# Side-chain replacements in a minibinder against a bacterial DUF1330 protein

The target was a bacterial DUF1330 domain-containing protein.

Target sequence: MAHIDPEREAWEAFKSLPRDQPIHMLNLIRLKPKAEYPEGHPDHGKDLTGLDAYRAYGRTTAPIFKRLGGRQVWAGKPQVMVTGPQSEAWDLAFIAEYPNADAFIAMVRDPEYRELVQHRTAGVADSRLLRLSPLEPGEGFGE

Starting binder: QSFGSFKSREDYQEYIRYMERRIAEAEARLKEARASGASEDEIAEIAAELEDDEDLKQLAKMAAPYSQ

Folding the sequences together gives this model.
């Protein structure tokens, strides 16, 4: 029986939304206290934090992100969840803009990016990645 | 369990192995379809399946939702 995967439905939905318009990708990230690299990786066994790994991911993937037209358009330092589950805590929050959905897809598929994503896997404990259509502030709630 | 989350490292690793198996099977089917002279439409369909499975494996790696 085929494995039913919620991410498959979400990815199909992502790809069927408009692909010729700028998109915003909202990131909420919770970091591991200690990075977890697999055996055989050069950073395996190093005393690195999850933040160290995430920074390596950001630094090494930045050229790919910029080449595809990406830019960070918002960042905030998470401090406290005022409402919602008290066990839910985030370490990083930002919004990346891509010129269109195809640029994001191209990054996911980039062979160099695919190698470098191990840094993200090593450092991230949980995350949310939400596609948004950019709106002018004050307009989104009247639709 | 949250959207895109795994309960444990074992669940994540099992999903990655499952996706690797699907990819290997699609690669084999694509290779055989090309060698046997399958139609362009059939080859494109298998290639699209392979591409989708590789995307999903990559997204799972980006999500990394198992540190508990």
């Amino acid at each position: 029986m085929a494995h039913i995967d919620p991410e498959r439905e979400a990815w199909e939905a992502f790809k069927s939304l408009p692909r010729d318009q700028p998109i915003h990708m909202l990131n909420l990230i919770r970091l591991k206290p200690k990075a977890e690299y697999p055996e055989g990786h050069p950073d395996h066994g190093k005393d690195l934090t999850g933040l160290d790994a995430y920074r390596a991911y950001g630094r090494t993937t930045a050229p790919i992100f910029k080449r595809l037209g990406g830019r960070q358009v918002w960042a905030g330092k998470p401090q406290v969840m005022v409402t919602g589950p008290q066990s839910e805590a985030w370490d990083l929050a930002f919004i990346a803009e891509y010129p269109n959905a195809d640029a994001f897809i191209a990054m996911v598929r980039d062979p160099e990016y695919r190698e470098l994503v191990q840094h993200r896997t090593a450092g991230v404990a949980d995350s949310r990645l939400l596609r948004l259509s950019p709106l002018e502030p004050g307009e989104g709630f009247g639709e | 369990q949250s959207f895109g989350s795994f309960k444990s490292r074992e669940d994540y690793q099992e999903y990655i192995r499952y996706m690797e198996r699907r990819i290997a099977e699609a690669e084999a089917r694509l290779k055989e379809a090309r060698a046997s002279g399958a139609s362009e439409d059939e080859i494109a369909e298998i290639a699209a399946e392979l591409e989708d499975d590789e995307d999903l494996k990559q997204l799972a790696k980006m999500a990394a939702p198992y540190s508990q």

All structures and binding effects described here are predictions drawn from computer-modelled interfaces, not measurements.

## The binder's second helix and the target's Trp11

The first variant put phenylalanine in place of the binder's Leu56 and was predicted to weaken binding. The leucine, on the second helix, had rested against the target's Glu7, Arg8 and Trp11. The ring kept the last two but lost Glu7, and contacts changed as far away as the binder's tail, suggesting that the extra bulk disturbed the helix's seating. The starting design remained the running best.

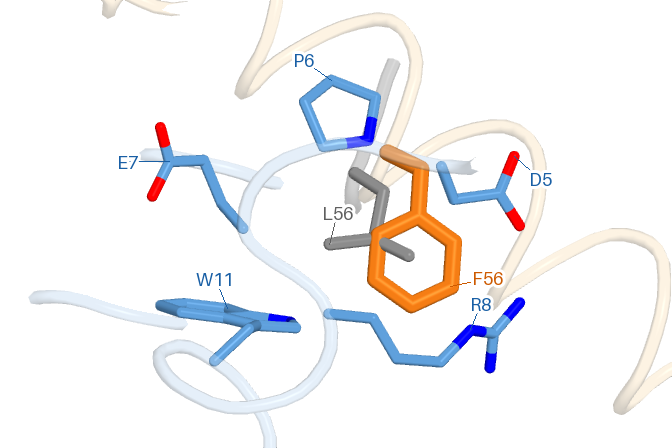
Phenylalanine in place of Leu56 near the target's Glu7, Arg8 and Trp11, with the old side chain gray, the new one orange and target residues blue. In every panel, a dashed line is a polar contact in that particular model; a bond that most other predictions lack is treated as absent in the text.

With histidine in place of Tyr15, lysine in place of Leu56, serine in place of Gln58 and arginine in place of Ala63, predicted affinity fell sharply. The binder could no longer be placed reliably. Tyr15 had hydrogen-bonded to the target's Asp5, and Gln58 had lain against the target's Val108 and Arg114. A lysine beside the target's Arg8 may have been repelled, but no single replacement could be blamed.

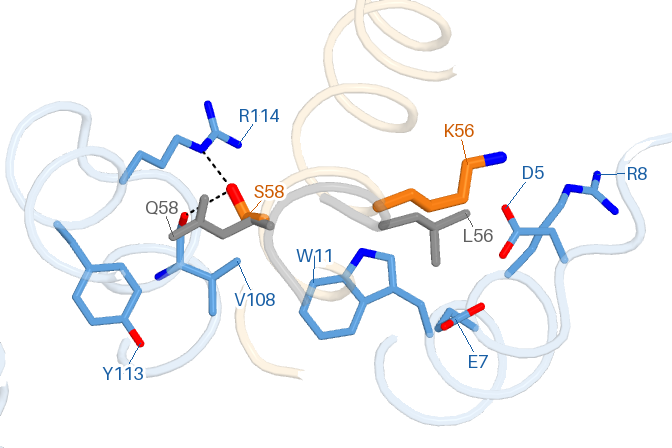
Lysine in place of Leu56 and serine in place of Gln58, with the target's Arg8, Trp11, Val108 and Arg114.

Lysine in place of Ser2, aspartate in place of Glu54 and serine in place of Leu59 were together predicted to diminish binding greatly, leaving no dependable docking. Ser2 had made no lasting contact and Glu54 had only grazed the target's Arg114. Leu59 had leaned on the target's Trp11, so losing its nonpolar surface was the likeliest cause.

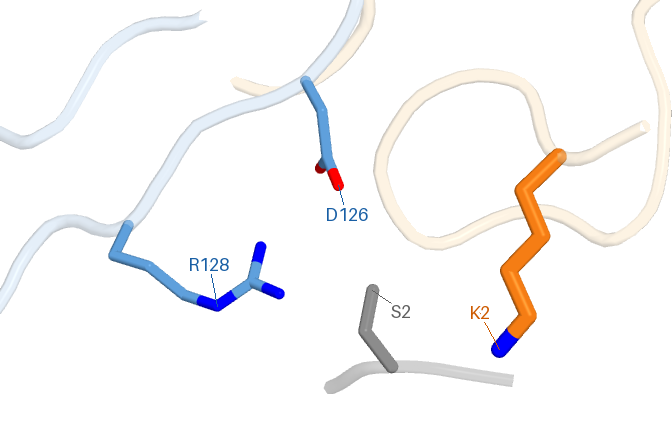
Lysine in place of Ser2, laid onto the earlier design's pose, near the target's Asp126 and Arg128.

## Position 55 and the binder's tail

The next variant carried glutamate in place of Asp55, glutamine in place of Ala63 and glycine in place of both Ala64 and Tyr66, and it was predicted to strengthen binding. Like the aspartate, Glu55 hydrogen-bonded to the target's Trp11 and formed a salt bridge with Arg109. One carbon longer, it also reached the target's Val108 and Lys15. The binder's Gln63 added hydrogen bonds to the target's strand at Asp126 and Ser127. The glycines gave up side-chain contacts, although Gly66 kept the backbone bond to the target's Ala125. All four replacements entered the running best, with the credit shared.

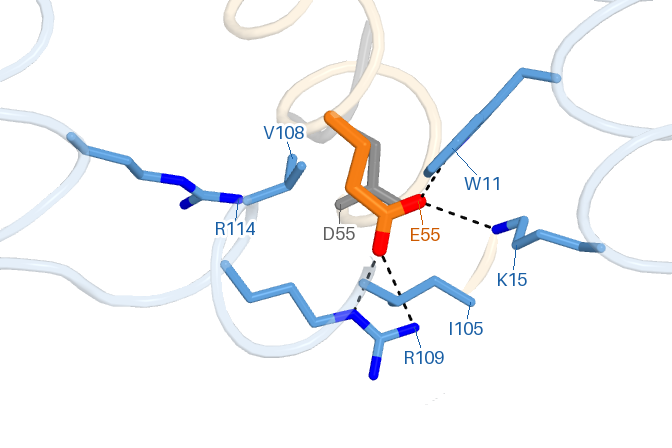
Glutamate in place of Asp55 among the target's Trp11, Lys15, Val108 and Arg109.

Predicted affinity dropped steeply with tyrosine in place of Glu55. The hydrogen bond and both salt bridges vanished, and the binder shifted, bringing the ring against the target's Arg114 and Val117. The binder's Leu56 and Leu59 both left the target's Trp11, and Leu59 also left Phe104. The site apparently could not hold so large a ring in the original arrangement.

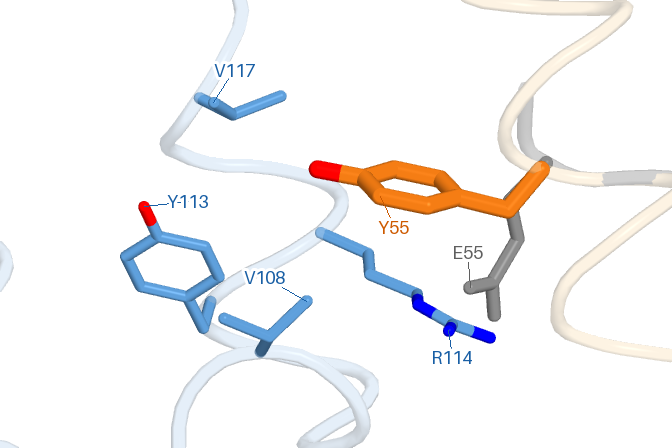
Tyrosine in place of Glu55, with the old binder laid onto the new pose, beside the target's Arg114 and Val117.

Glutamine in place of Glu55 was predicted to weaken binding, though less severely. The amide still hydrogen-bonded to the target's Trp11 and touched Val108, but lost the salt bridges to Lys15 and Arg109. Because the two side chains are nearly the same shape, this was good evidence that the negative charge mattered.

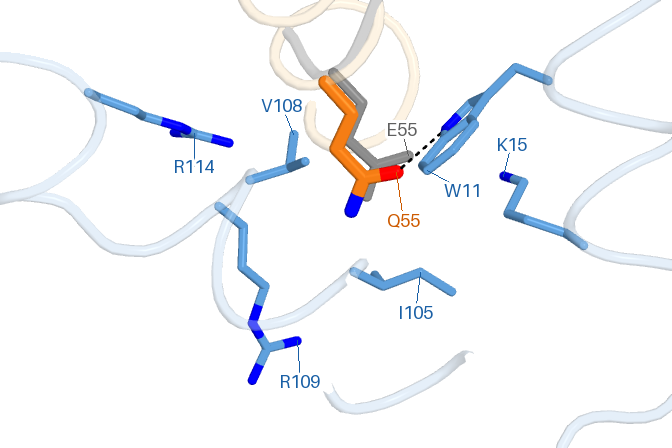
Glutamine in place of Glu55, with the target's Trp11, Lys15, Val108 and Arg109.

A variant with lysine in place of Arg9, tryptophan in place of Leu59, threonine in place of Lys61 and phenylalanine in place of Met62 was predicted to bind far more weakly. No trustworthy complex emerged. Leu59 had sat against the target's Trp11 and Phe104, Lys61 against Val117, and Met62 against Tyr113 and Arg120. Two rigid rings may have overfilled this surface, though neither was tested alone.

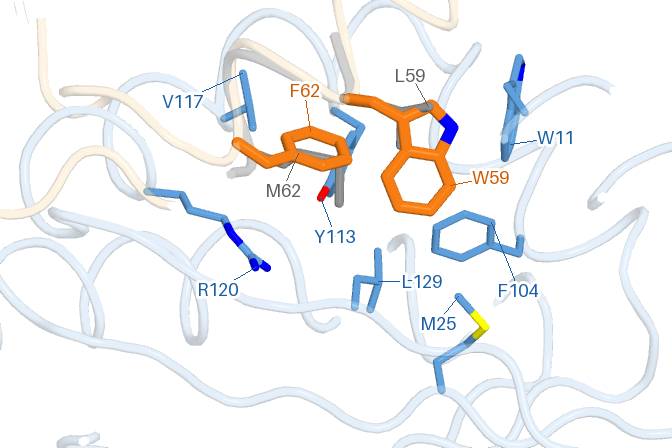
Phenylalanine in place of Met62 and tryptophan in place of Leu59, laid onto the earlier design's pose, near the target's Trp11, Phe104, Tyr113 and Arg120.

Aspartate in place of Glu55, serine in place of Gln63 and alanine in place of Gly64 brought a large fall in predicted affinity. Asp55 kept the target's Trp11 and Arg109 but lost Val108 and traded Lys15 for Arg114. Ser63 made none of the glutamine's hydrogen bonds to the target's strand, and Ala64 merely brushed the target's Thr121. Shorter reach at 55 and 63 may both have contributed.

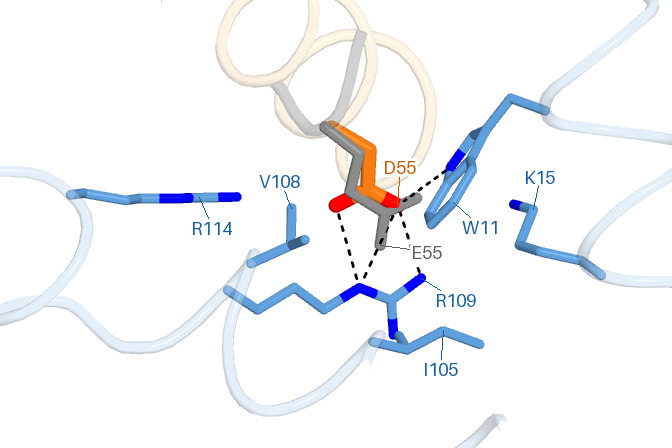
Aspartate in place of Glu55, with the target's Trp11, Lys15, Arg109 and Arg114.

## The first helix and the two faces of the contact

Leucine in place of Phe3, glutamine in place of Arg22 and alanine in place of Leu59 were predicted to diminish binding drastically. The binder's position became uncertain. Phe3 had touched the target's Pro6, while Arg22 had sat near the like-charged Arg8 of the target, so neutralizing it should have done little harm. Suspicion again fell on Leu59, since alanine could hardly span the target's Trp11 and Phe104.

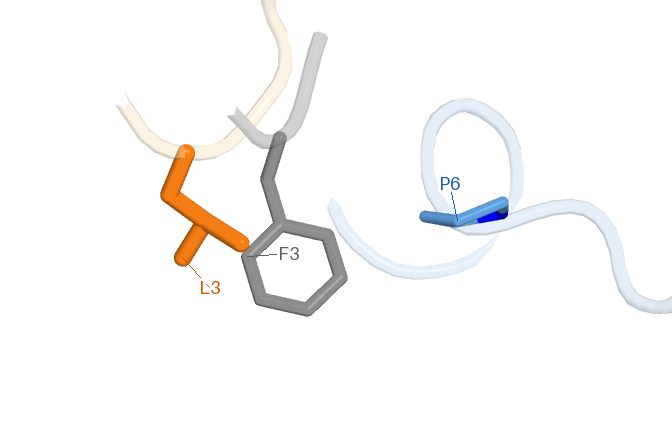
Leucine in place of Phe3 beside the target's Pro6.

Proline in place of Arg9, on the first helix, left predicted affinity essentially unchanged and was not kept. The arginine had paired with the target's Glu36 but also lay near the positive Lys32, whereas proline made no lasting contact. The attraction and repulsion may have roughly cancelled.

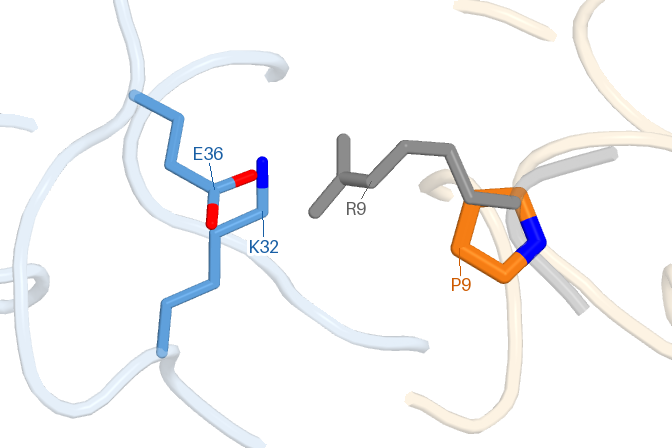
Proline in place of Arg9, with the target's Lys32 and Glu36.

Tyrosine in place of Arg22, alanine in place of Asp52, phenylalanine in place of Met62 and valine in place of Gly64 were predicted to weaken binding severely. The modelling settled on no clear arrangement. Asp52 had formed a salt bridge with the target's Lys15, and Gly64 had skimmed the target's Val124 and Ala125. A ring at 62 or a branched side chain at 64 might have caused crowding.

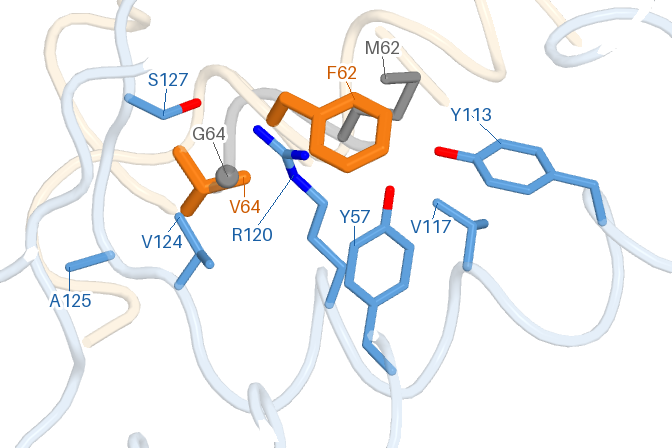
Phenylalanine in place of Met62 and valine in place of Gly64, laid onto the earlier design's pose, near the target's Tyr113, Arg120, Val124 and Ala125.

Predicted binding held steady with glutamine in place of Glu54, and the running best stood. Both side chains only grazed the target's Arg114. The binder's Ser5 lost its hydrogen bonds to the target's Asp126 and Arg128 without evident cost, suggesting that these too were peripheral.

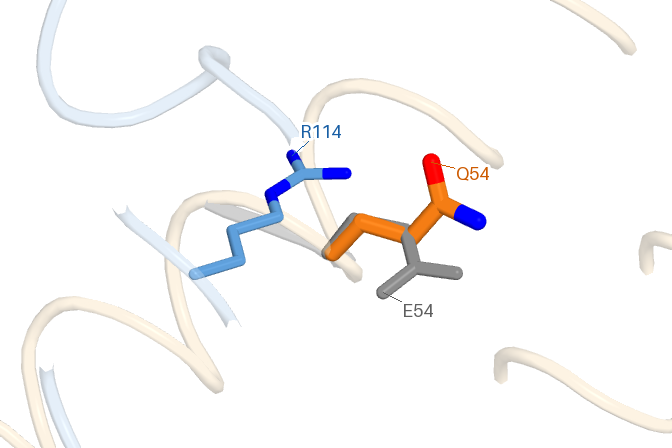
Glutamine in place of Glu54 beside the target's Arg114.

With asparagine in place of Met62, threonine in place of Pro65 and aspartate in place of Gly66, predicted affinity plunged. No convincing binding mode remained. Met62 had supplied a long nonpolar side chain to the target's Tyr113 and Arg120, which a short amide would mimic poorly. Pro65 had rested on the target's Lys32 and Ala125, so the tail's fit may also have suffered.

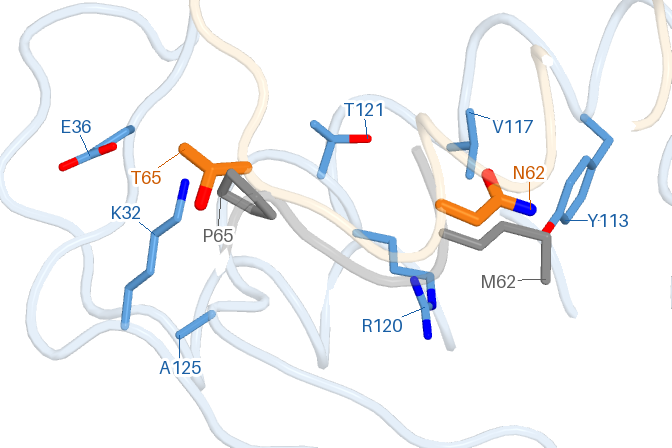
Asparagine in place of Met62 and threonine in place of Pro65, with the target's Lys32, Tyr113, Arg120 and Ala125.

Aspartate in place of Ser5, histidine in place of Tyr15, leucine in place of Tyr18 and isoleucine in place of Glu55 were predicted to diminish binding. The first three lost their contacts with the target. Ile55 still lay against the target's Trp11, Val108 and Arg109 but could form neither the hydrogen bond nor the salt bridges. This agreed with the glutamine result, although the other losses may have contributed.

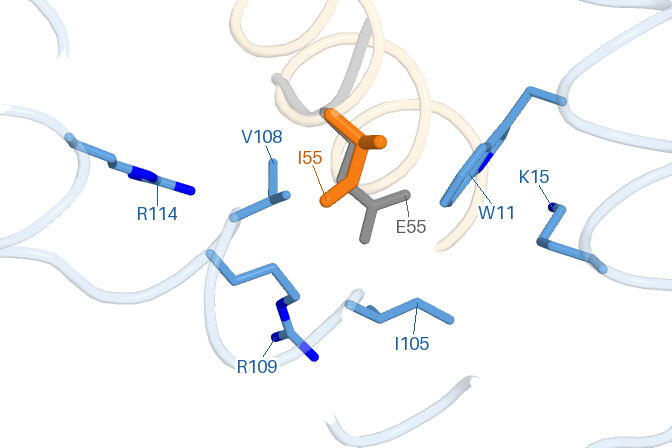
Isoleucine in place of Glu55 among the target's Trp11, Lys15, Val108 and Arg109.

## Along the second helix

Valine in place of Gln58 was predicted to boost binding. It kept the glutamine's contacts with the target's Val108 and Arg114 and added Tyr113, while the binder's Met62 gained the target's Phe104. A compact nonpolar side chain apparently suited this largely hydrophobic patch better than an amide did, even though the binder's Glu51 lost its salt bridge to the target's Arg109. This variant became the running best.

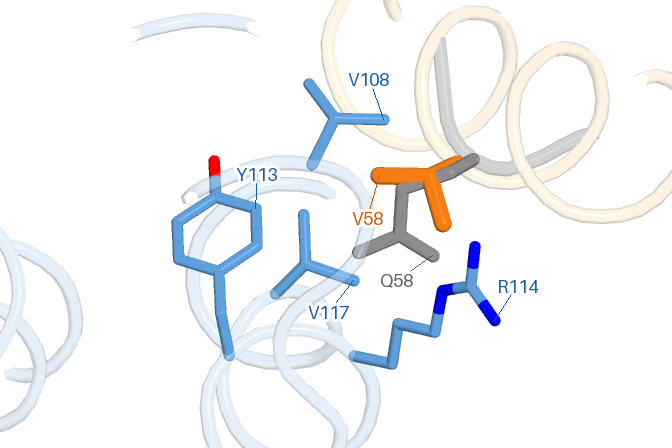
Valine in place of Gln58, with the target's Val108, Tyr113 and Arg114.

Predicted affinity rose with arginine in place of Tyr18, methionine in place of Asp52 and leucine in place of Lys61. Met52 exchanged a salt bridge with the target's Lys15 for contact with Arg8 and Trp11. Leu61 kept the contact with the target's Val117 and the backbone bond to Thr121, now with a wholly nonpolar side chain. Position 18 stayed marginal, and the binder's Glu51 regained its salt bridge. Better hydrophobic coverage was a plausible explanation, though no replacement was isolated. All three joined the running best.

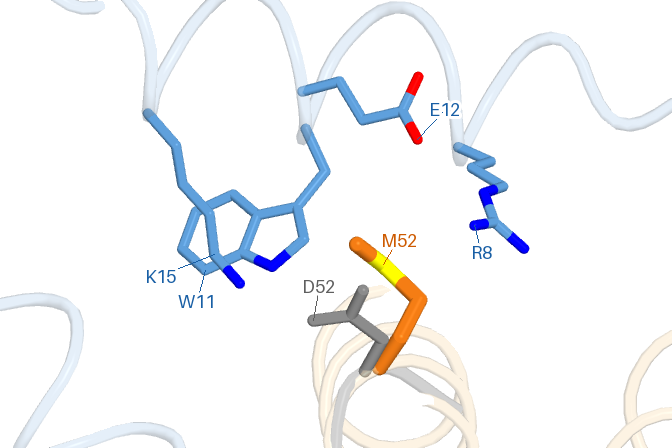
Methionine in place of Asp52 near the target's Arg8, Trp11 and Lys15.

Glutamine in place of Glu51 made no appreciable difference to predicted binding and was not retained. It still lay against the target's Arg109, without the salt bridge. Charge seemed dispensable here, perhaps because the binder's Glu55 already paired with that arginine.

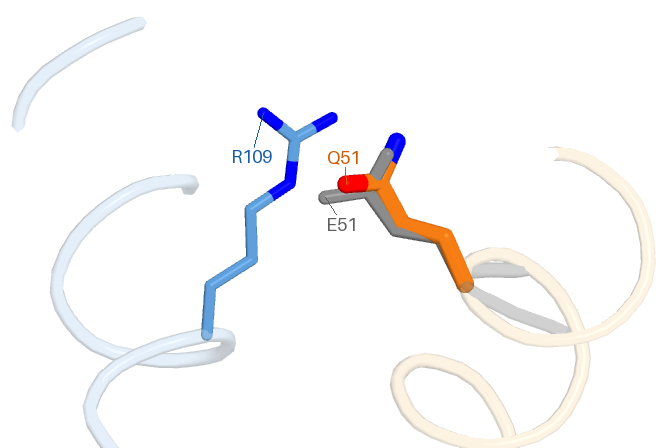
Glutamine in place of Glu51 beside the target's Arg109.

With aspartate in place of Ala48, predicted affinity stayed about the same, as did the running best. Neither side chain made a persistent contact, so the new charge had no evident partner on the target.

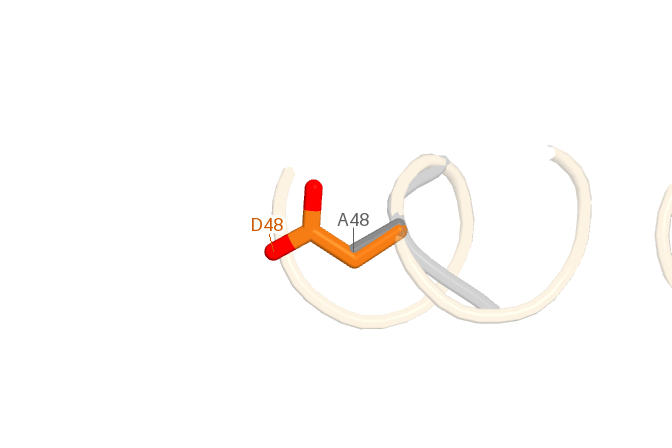
Aspartate in place of Ala48, with no target residue close enough to be drawn.

Arginine in place of Glu51, lysine in place of Leu59, aspartate in place of Gly66 and glutamate in place of Gln68 were predicted to weaken binding greatly. The complex could not be modelled with confidence. Arg51 would have faced the target's Arg109, and Lys59 would have brought a charge against the target's Trp11 and Phe104. Either could have been costly, as could losing Gly66, whereas Gln68 had made no lasting contact.

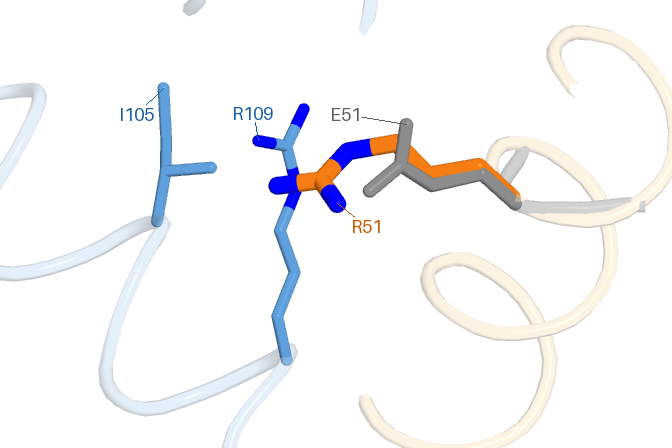
Arginine in place of Glu51, laid onto the earlier design's pose, near the target's Ile105 and Arg109.

## The resulting design and the target's preferences

The best design overall carried Arg18, Met52, Glu55, Val58, Leu61, Gln63, Gly64 and Gly66. It was predicted to bind far more strongly than the starting design, through a confidently modelled interface.

Final binder: QSFGSFKSREDYQEYIRRMERRIAEAEARLKEARASGASEDEIAEIAAELEMDEELKVLALMQGPGSQ

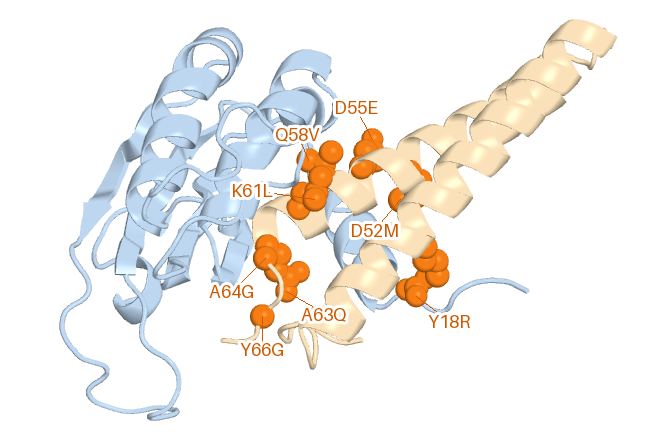
The whole final complex, with the target pale blue, the binder pale orange and the side chains that differ from the start as orange spheres.

The predictions favored an interface carried by the binder's second helix and tail. Position 55 was best served by glutamate, which hydrogen-bonded to the target's Trp11 and bridged Lys15 and Arg109. Around it, they favored nonpolar, nonaromatic side chains: Met52, Leu56 and Leu59 on the target's Trp11, and Val58, Leu61 and Met62 across the target's Phe104, Val108, Tyr113 and Val117. Beyond these, the binder's Gln63 and Gly66 made backbone hydrogen bonds to the target's Ser127 and Ala125. Valine at 58 was supported by a single replacement, whereas the choices at 52, 61, 63, 64 and 66 were supported only in groups.

The predictions argued against aromatic rings at binder positions 55 and 56 and against removing the charge at 55. Every variant that changed Leu59 or Met62 lost its reliable docking, though always alongside other replacements, so both looked best left alone. Positions 9, 48, 51 and 54 each tolerated a single replacement without predicted gain.